A nanobody against an archaeal AsnC/Lrp ligand-binding domain

A phenylalanine projects from a helix in the middle of this site, with an arginine a turn away and a beta strand running alongside. The target is an archaeal transcription regulator containing an AsnC/Lrp ligand-binding domain, and the binder is a nanobody of 121 residues. All structures here are models, and all effects on binding are predicted from their interfaces, not measured.

Target sequence: MVNAYSLVSTEPGETSKVYKKIGELKGVKSVEAVAGPYDLIARIEVDSLEKLTRTLFANIRGISGVTNTTTLIVIEIK

Starting nanobody: QVQLVESGGGLVQAGDSLRLSCAASGLTFSTAVMGWFRQAPGREREFVASIYENRGYIYGTDSVKGRFAISRDNAKNTMYLQMNSLKPEDTAVYYCAALAPTGPGILTDYWGQGTQVTVSS

Modelled complex:
Amino acid sequence: MVNAYSLVSTEPGETSKVYKKIGELKGVKSVEAVAGPYDLIARIEVDSLEKLTRTLFANIRGISGVTNTTTLIVIEIK
Amino acid sequence: QVQLVESGGGLVQAGDSLRLSCAASGLTFSTAVMGWFRQAPGREREFVASIYENRGYIYGTDSVKGRFAISRDNAKNTMYLQMNSLKPEDTAVYYCAALAPTGPGILTDYWGQGTQVTVSS
């Protein structure tokens, strides 16, 4: 399994719509609205890197109101 | 710094073909997912196509899938969208997009400025 956090920026006034649409996507386990330089954080869990890139590129970036994402892939640390 | 520059747009007649190009710089092109989005006036932005390694994917109805093709030339750091049998509903601004590794475990979005495609009946 591949776990990642996508830091999502939205157009002004679009955050609530994007929040709802991202939360409906397969592979998205949670979405939170945050204060700071990003508007939403989405936790993604999929079974391959290829599926992660399709989720990010086709599904999340396809939502009108998403201006940019930066995605951090989860790594193990002891 | 990453730059994505589209070219090949314009005004054409229904039934014509166009090939859009996206020249990329400032990223490792062969490892990026490259693709196209489009946005027509008054419409939501929509995903059109992506290519990862040598595997292309076209989104949309069977009509769009039979008319559009995506390819890449890693030697030229350029991605292409071939659009055949164009229809007025294909009128939109077409955006080049990239999803690229920018550090260990980090994937970053990049967008071009867009190129207008207008298909008159």

Numbering runs sequentially along each chain and follows no antibody scheme. In the starting model, the nanobody's Val33, Phe37, Phe47, Ser50, Ala97 and Leu99 surround the target's Phe57, while CDR3 pairs with the target strand from Thr69 to Ile73. Each design makes one edit to the template, meaning the best nanobody so far, and is compared with it.

The first design has leucine in place of Gly105, a CDR3 residue whose backbone hydrogen-bonds to that of the target's Ile73. It is predicted to bind far worse. The bond survives, and the leucine even packs against the target's Ile73 and Ile75, so the contacts do not explain the loss. The loop may need a backbone shape that glycine adopts more easily.

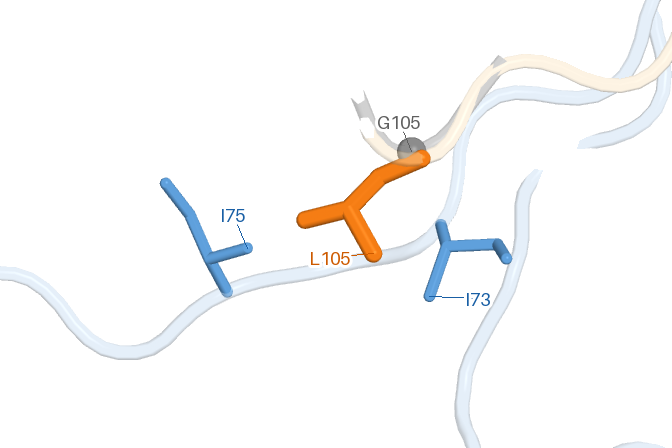
Leucine in place of Gly105 near the target's Ile73 and Ile75, with the old residue in gray, the new one in orange and the target's residues in blue. Here and below, any dashes link polar atoms that lie close in one sampled model; a bond that most other predictions lack is treated as absent in the text.

Leu107, also in CDR3, pairs its backbone with the target's Thr71 and rests its side chain on Ile73. Phenylalanine in its place is expected to hurt badly. The model no longer settles on a reliable binding arrangement, perhaps because a rigid ring cannot fit the space between the target's helix and strand.

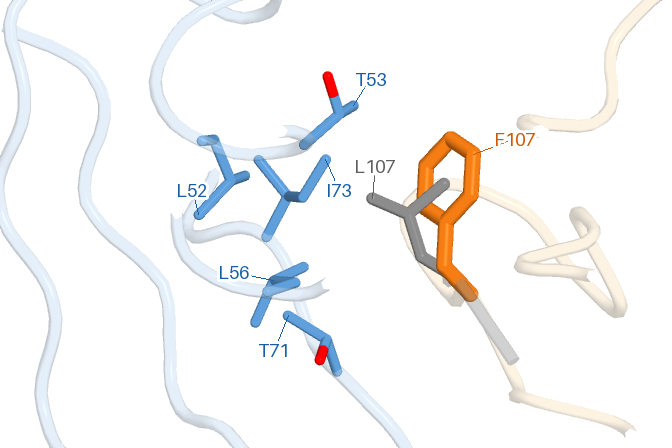
Phenylalanine in place of Leu107, with the target's Leu52, Thr53, Leu56, Thr71 and Ile73.

In CDR2, the next design puts valine in place of Gly56, which has no consistent contact with the target. This design ranks better and becomes the template. The valine packs against the target's Glu50, the nanobody's Ile58 now lies against the target's Arg54, and framework Arg45 gains a backbone hydrogen bond to the target's Ser64. Since the changes reach beyond the edit, valine may help by settling the loop as well as by adding surface.

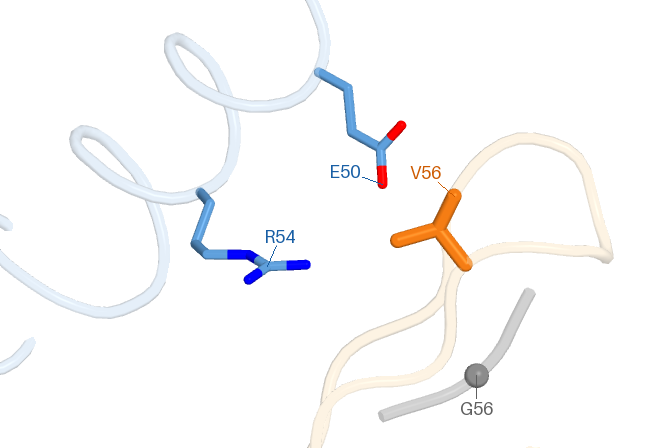
Valine in place of Gly56 near the target's Glu50 and Arg54, with the old binder laid onto the new pose.

Arginine in place of Ile106 changes a CDR3 side chain that lies on the target's Leu72. The edit is predicted to impair binding. Arginine reaches the target's Thr70 as well as Leu72 but finds no charged partner, and Arg45 loses its backbone bond to the target's Ser64. A compact hydrophobic residue probably suits this patch better, and branching at the beta carbon also favors a strand shape.

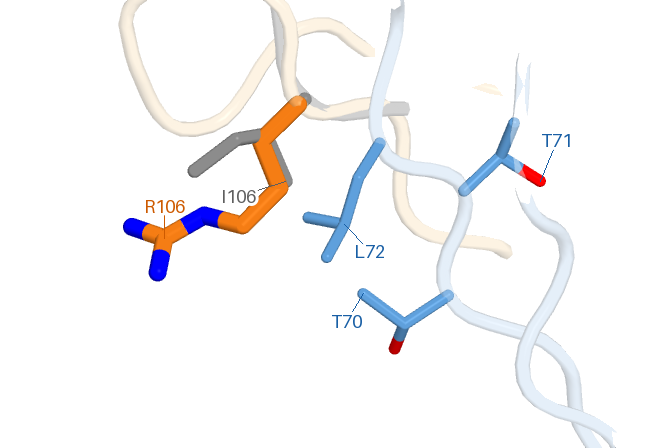
Arginine in place of Ile106, with the target's Thr70, Thr71 and Leu72.

Another design tries isoleucine in place of Leu107, the residue that pairs with the target's Thr71 and touches Ile73. It ranks far worse, and no dependable pose emerges. The two side chains have the same size and similar hydrophobicity, which suggests that the position of the branch matters here.

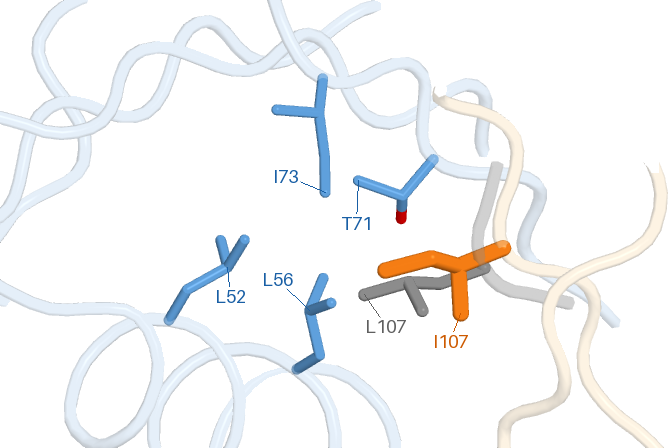
Isoleucine in place of Leu107, with the target's Leu52, Leu56, Thr71 and Ile73.

Lysine in place of Leu107 offers a flexible, charged chain at the same spot beside the target's Thr71 and Ile73. Again the nanobody is predicted to bind much worse, and its placement is uncertain. A charge among the target's nearby leucines would be costly. Taken with phenylalanine and isoleucine, this points to a need for both leucine's shape and its nonpolar character.

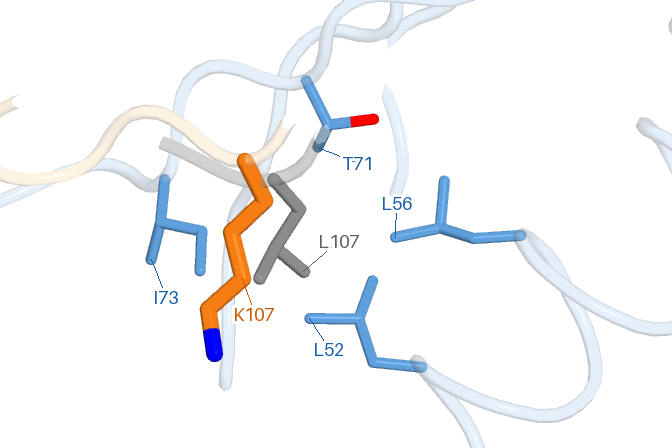
Lysine in place of Leu107, with the target's Leu52, Leu56, Thr71 and Ile73.

Near the base of CDR3, Ala98 hydrogen-bonds through its backbone to the target's Arg61. Asparagine in its place is expected to hurt a great deal. That bond remains and nothing new forms, so the contacts offer no explanation. The larger polar side chain may disturb the nanobody's own packing.

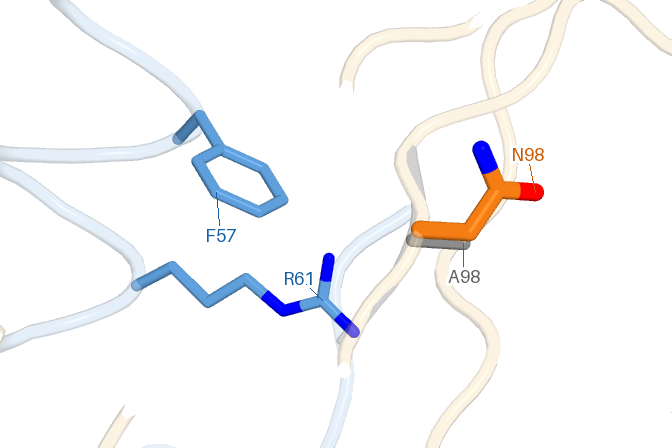
Asparagine in place of Ala98, with the target's Phe57 and Arg61.

Alanine in place of Thr108 trims a CDR3 residue that only grazes the target's Thr69 and Thr70. The design ranks about the same, and the template keeps threonine. Alanine still brushes Thr69. Side chains alternate direction along a strand, and this one seems to contribute little despite its closely engaged neighbors.

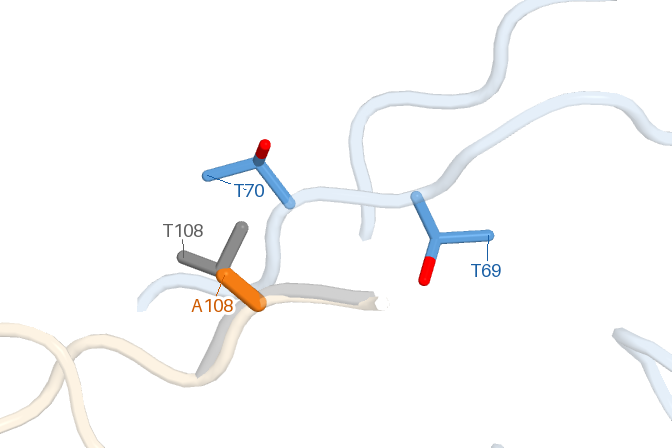
Alanine in place of Thr108, with the target's Thr69 and Thr70.

The nanobody's Ser50, in CDR2, sits against the target's Phe57. With arginine in its place, the design is predicted to bind far worse. The arginine touches both Phe57 and the target's Arg54, bringing like charges together. Elsewhere, Val56 leaves the target's Glu50, and Arg45 loses hydrogen bonds to the target's Ile63 and Ser64. Repulsion and bulk probably combine to shift the nanobody.

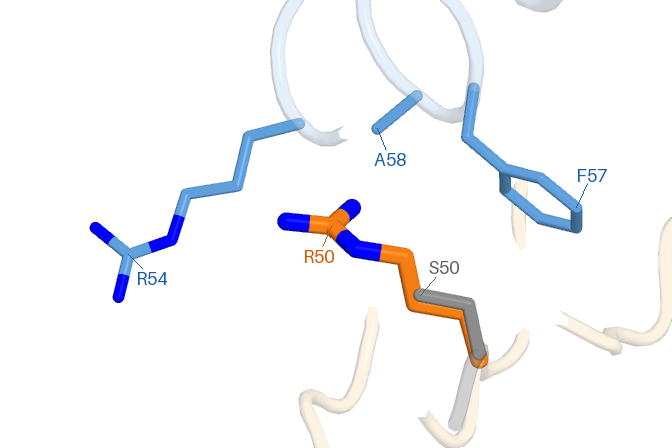
Arginine in place of Ser50, with the target's Arg54, Phe57 and Ala58.

Asparagine in place of Leu99 alters a CDR3 residue that packs against Thr53, Leu56 and Phe57 on the target helix. The edit is predicted to impair binding. Only the contact with Phe57 remains, and a polar amide is likely a poor substitute for leucine on this largely nonpolar surface.

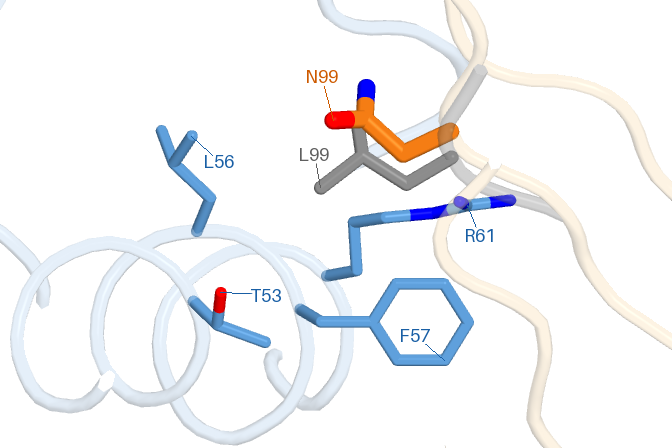
Asparagine in place of Leu99, with the target's Thr53, Leu56, Phe57 and Arg61.

Back in CDR2, aspartate goes in place of Ile58, which leans on the target's Arg54. This edit is expected to help, and it joins Val56 in the template. Aspartate keeps the packing and adds a salt bridge to Arg54. The gain plausibly comes from answering a positive charge that isoleucine could only lie beside.

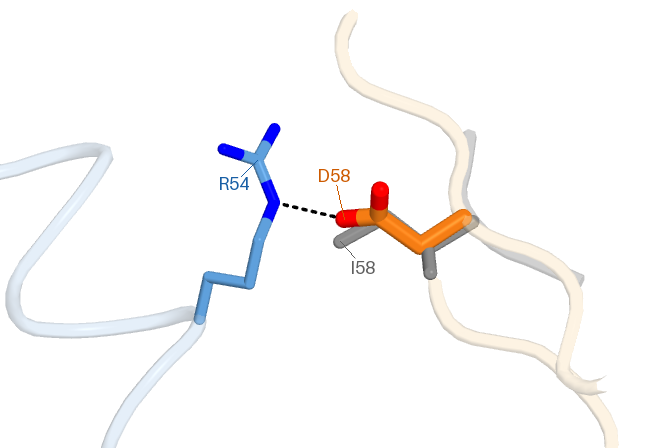
Aspartate in place of Ile58, with the target's Arg54.

Glutamate in place of Ala97 lengthens a CDR3 side chain that touches the target's Phe57. The design ranks much worse. Glutamate still meets Phe57 and forms a salt bridge with the target's Arg61, but the backbones of the nanobody's Ala98 and Tyr110 lose their hydrogen bonds to that arginine. The likely lesson is that a new ion pair cannot repay crowding a tight spot and disrupting an existing network.

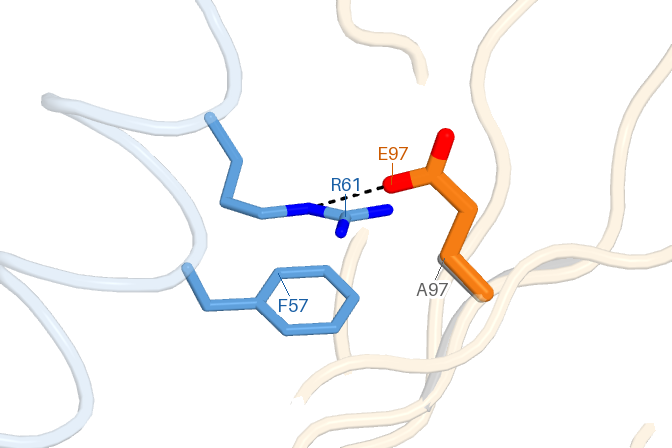
Glutamate in place of Ala97, with the target's Phe57 and Arg61.

Asp109 in CDR3 forms a salt bridge with the target's Arg61, packs against Asn68, and hydrogen-bonds to Thr69 through both backbone and side chain. Glutamate in its place is predicted to impair binding severely, and the model cannot dock the nanobody with confidence. The charge is unchanged, so aspartate's shorter reach is probably what lets it serve Arg61 and Thr69 at once.

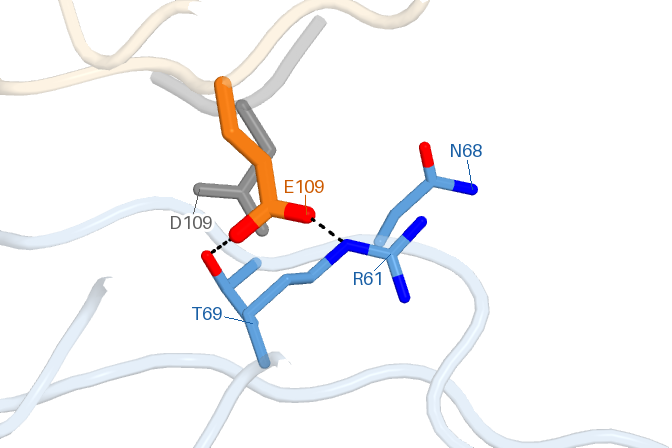
Glutamate in place of Asp109, with the target's Arg61, Asn68 and Thr69.

Glycine in place of the nanobody's Ser50 removes a side chain that touches the target's Phe57. This design is predicted to bind worse. Glycine makes no lasting contact and presumably leaves a gap beside the ring. Together with the arginine result, this suggests that the position needs a side chain, but a small one.

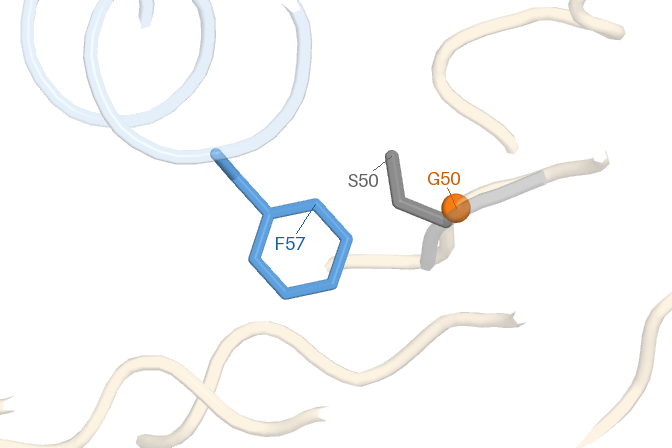
Glycine in place of Ser50, with the target's Phe57.

Valine in place of Ile106 shortens the side chain resting on the target's Leu72. Predicted binding is essentially unchanged, and isoleucine stays. Valine keeps the Leu72 contact, although framework Glu44 no longer packs against the target's Ser64. Unlike arginine, valine preserves the branched, hydrophobic character that seems to be enough here.

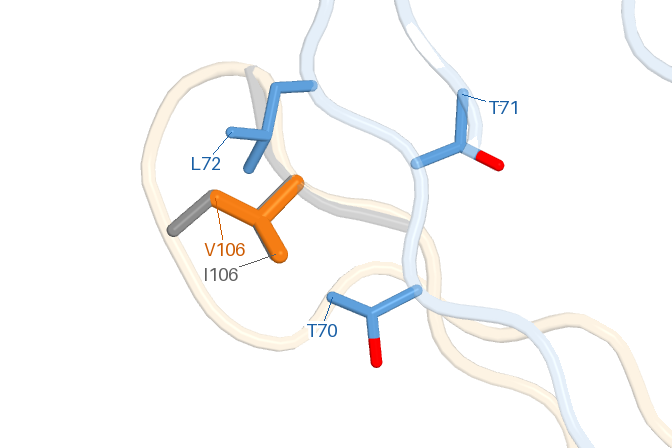
Valine in place of Ile106, with the target's Thr70, Thr71 and Leu72.

Another design has tryptophan in place of Ala97, next to the target's Phe57. It is expected to hurt heavily, and the model finds no convincing pose. An aromatic partner for Phe57 needs room, and both this result and the glutamate one imply that there is little space beyond alanine's methyl group.

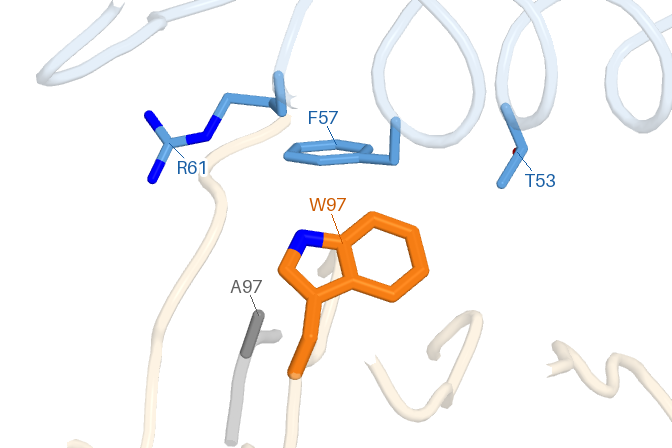
Tryptophan in place of Ala97, with the target's Thr53, Phe57 and Arg61.

Farther along CDR3, tryptophan goes in place of Pro101, which makes no regular contact with the target. The edit is predicted to improve binding and is carried forward. The ring packs against the target's Leu49 and Ile73, probably covering hydrophobic surface that proline could not reach. The surroundings adjust as well: Arg55 regains the salt bridge to the target's Glu50 seen in the starting model, and Arg45 packs on the target's Gly62. Meanwhile Leu107 stops packing on the target's Ile73, and Glu44 on its Ser64.

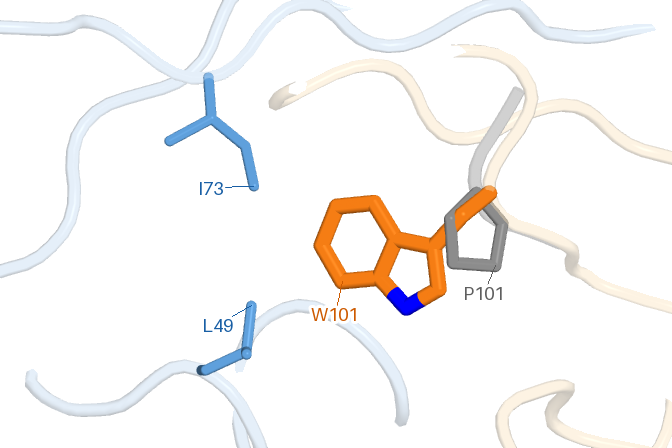
Tryptophan in place of Pro101, with the target's Leu49 and Ile73.

Glutamate in place of Asp58 extends the CDR2 acid that pairs with the target's Arg54. The design ranks level with the template, which keeps aspartate. The salt bridge persists, so charge appears to matter more than length here, in contrast to position 109.

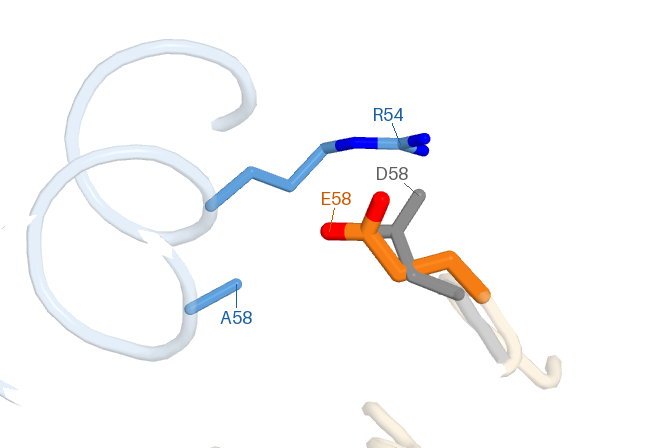
Glutamate in place of Asp58, with the target's Arg54 and Ala58.

Arginine in place of Asp109 reverses the charge of the residue that engages the target's Arg61, Asn68 and Thr69. The design is predicted to bind far worse and has no trustworthy pose. A long positive side chain would be expected to repel Arg61 and, like glutamate, to miss the short-range bonds to Thr69.

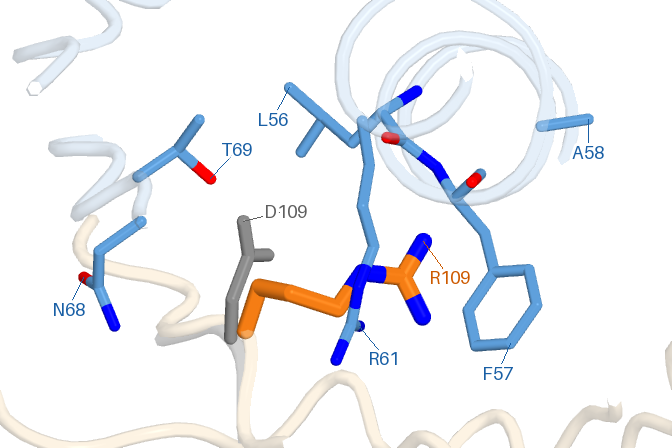
Arginine in place of Asp109, laid onto the earlier design's pose, with the target's Leu56, Phe57, Ala58, Arg61, Asn68 and Thr69.

The best design overall carries valine in place of Gly56, aspartate in place of Ile58 and tryptophan in place of Pro101. It ranks far better than the starting nanobody, and its interface is modelled with confidence. In this model the nanobody's Tyr57 packs on the target's Glu50 and Arg54 and hydrogen-bonds to Thr53, while Val56 no longer shows a steady contact of its own.

Final nanobody: QVQLVESGGGLVQAGDSLRLSCAASGLTFSTAVMGWFRQAPGREREFVASIYENRVYDYGTDSVKGRFAISRDNAKNTMYLQMNSLKPEDTAVYYCAALAWTGPGILTDYWGQGTQVTVSS

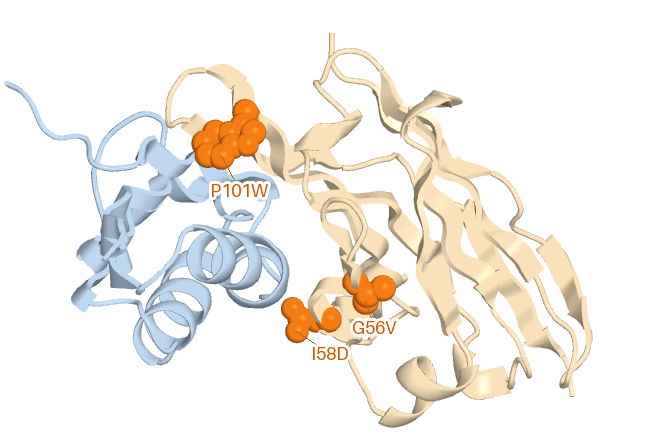
The whole final complex, with the target in pale blue, the nanobody in pale orange and the side chains that differ from the start as orange spheres.

The predictions favor a binder that encloses the target's Phe57, holds its Arg61 and pairs with its strand from Thr69 to Ile73. Around Phe57, that means small residues at nanobody positions 50 and 97 and a hydrophobic one at 99, alongside framework Phe37 and Phe47, which were not varied. Arg61 is best served by aspartate at 109 and by intact backbone bonds from Ala98 and Tyr110. Along the strand, the models prefer glycine at 105, isoleucine or valine at 106 and leucine at 107, while 108 accepts threonine or alanine.

The predicted gains lie at the rim: valine at 56, either acid at 58 facing the target's Arg54, and tryptophan at 101 over its Leu49 and Ile73. The predictions argue against added bulk at 50, 97 or 98, against positive charge near the target's Arg54 and Arg61, and against even conservative edits to Leu107 and Asp109.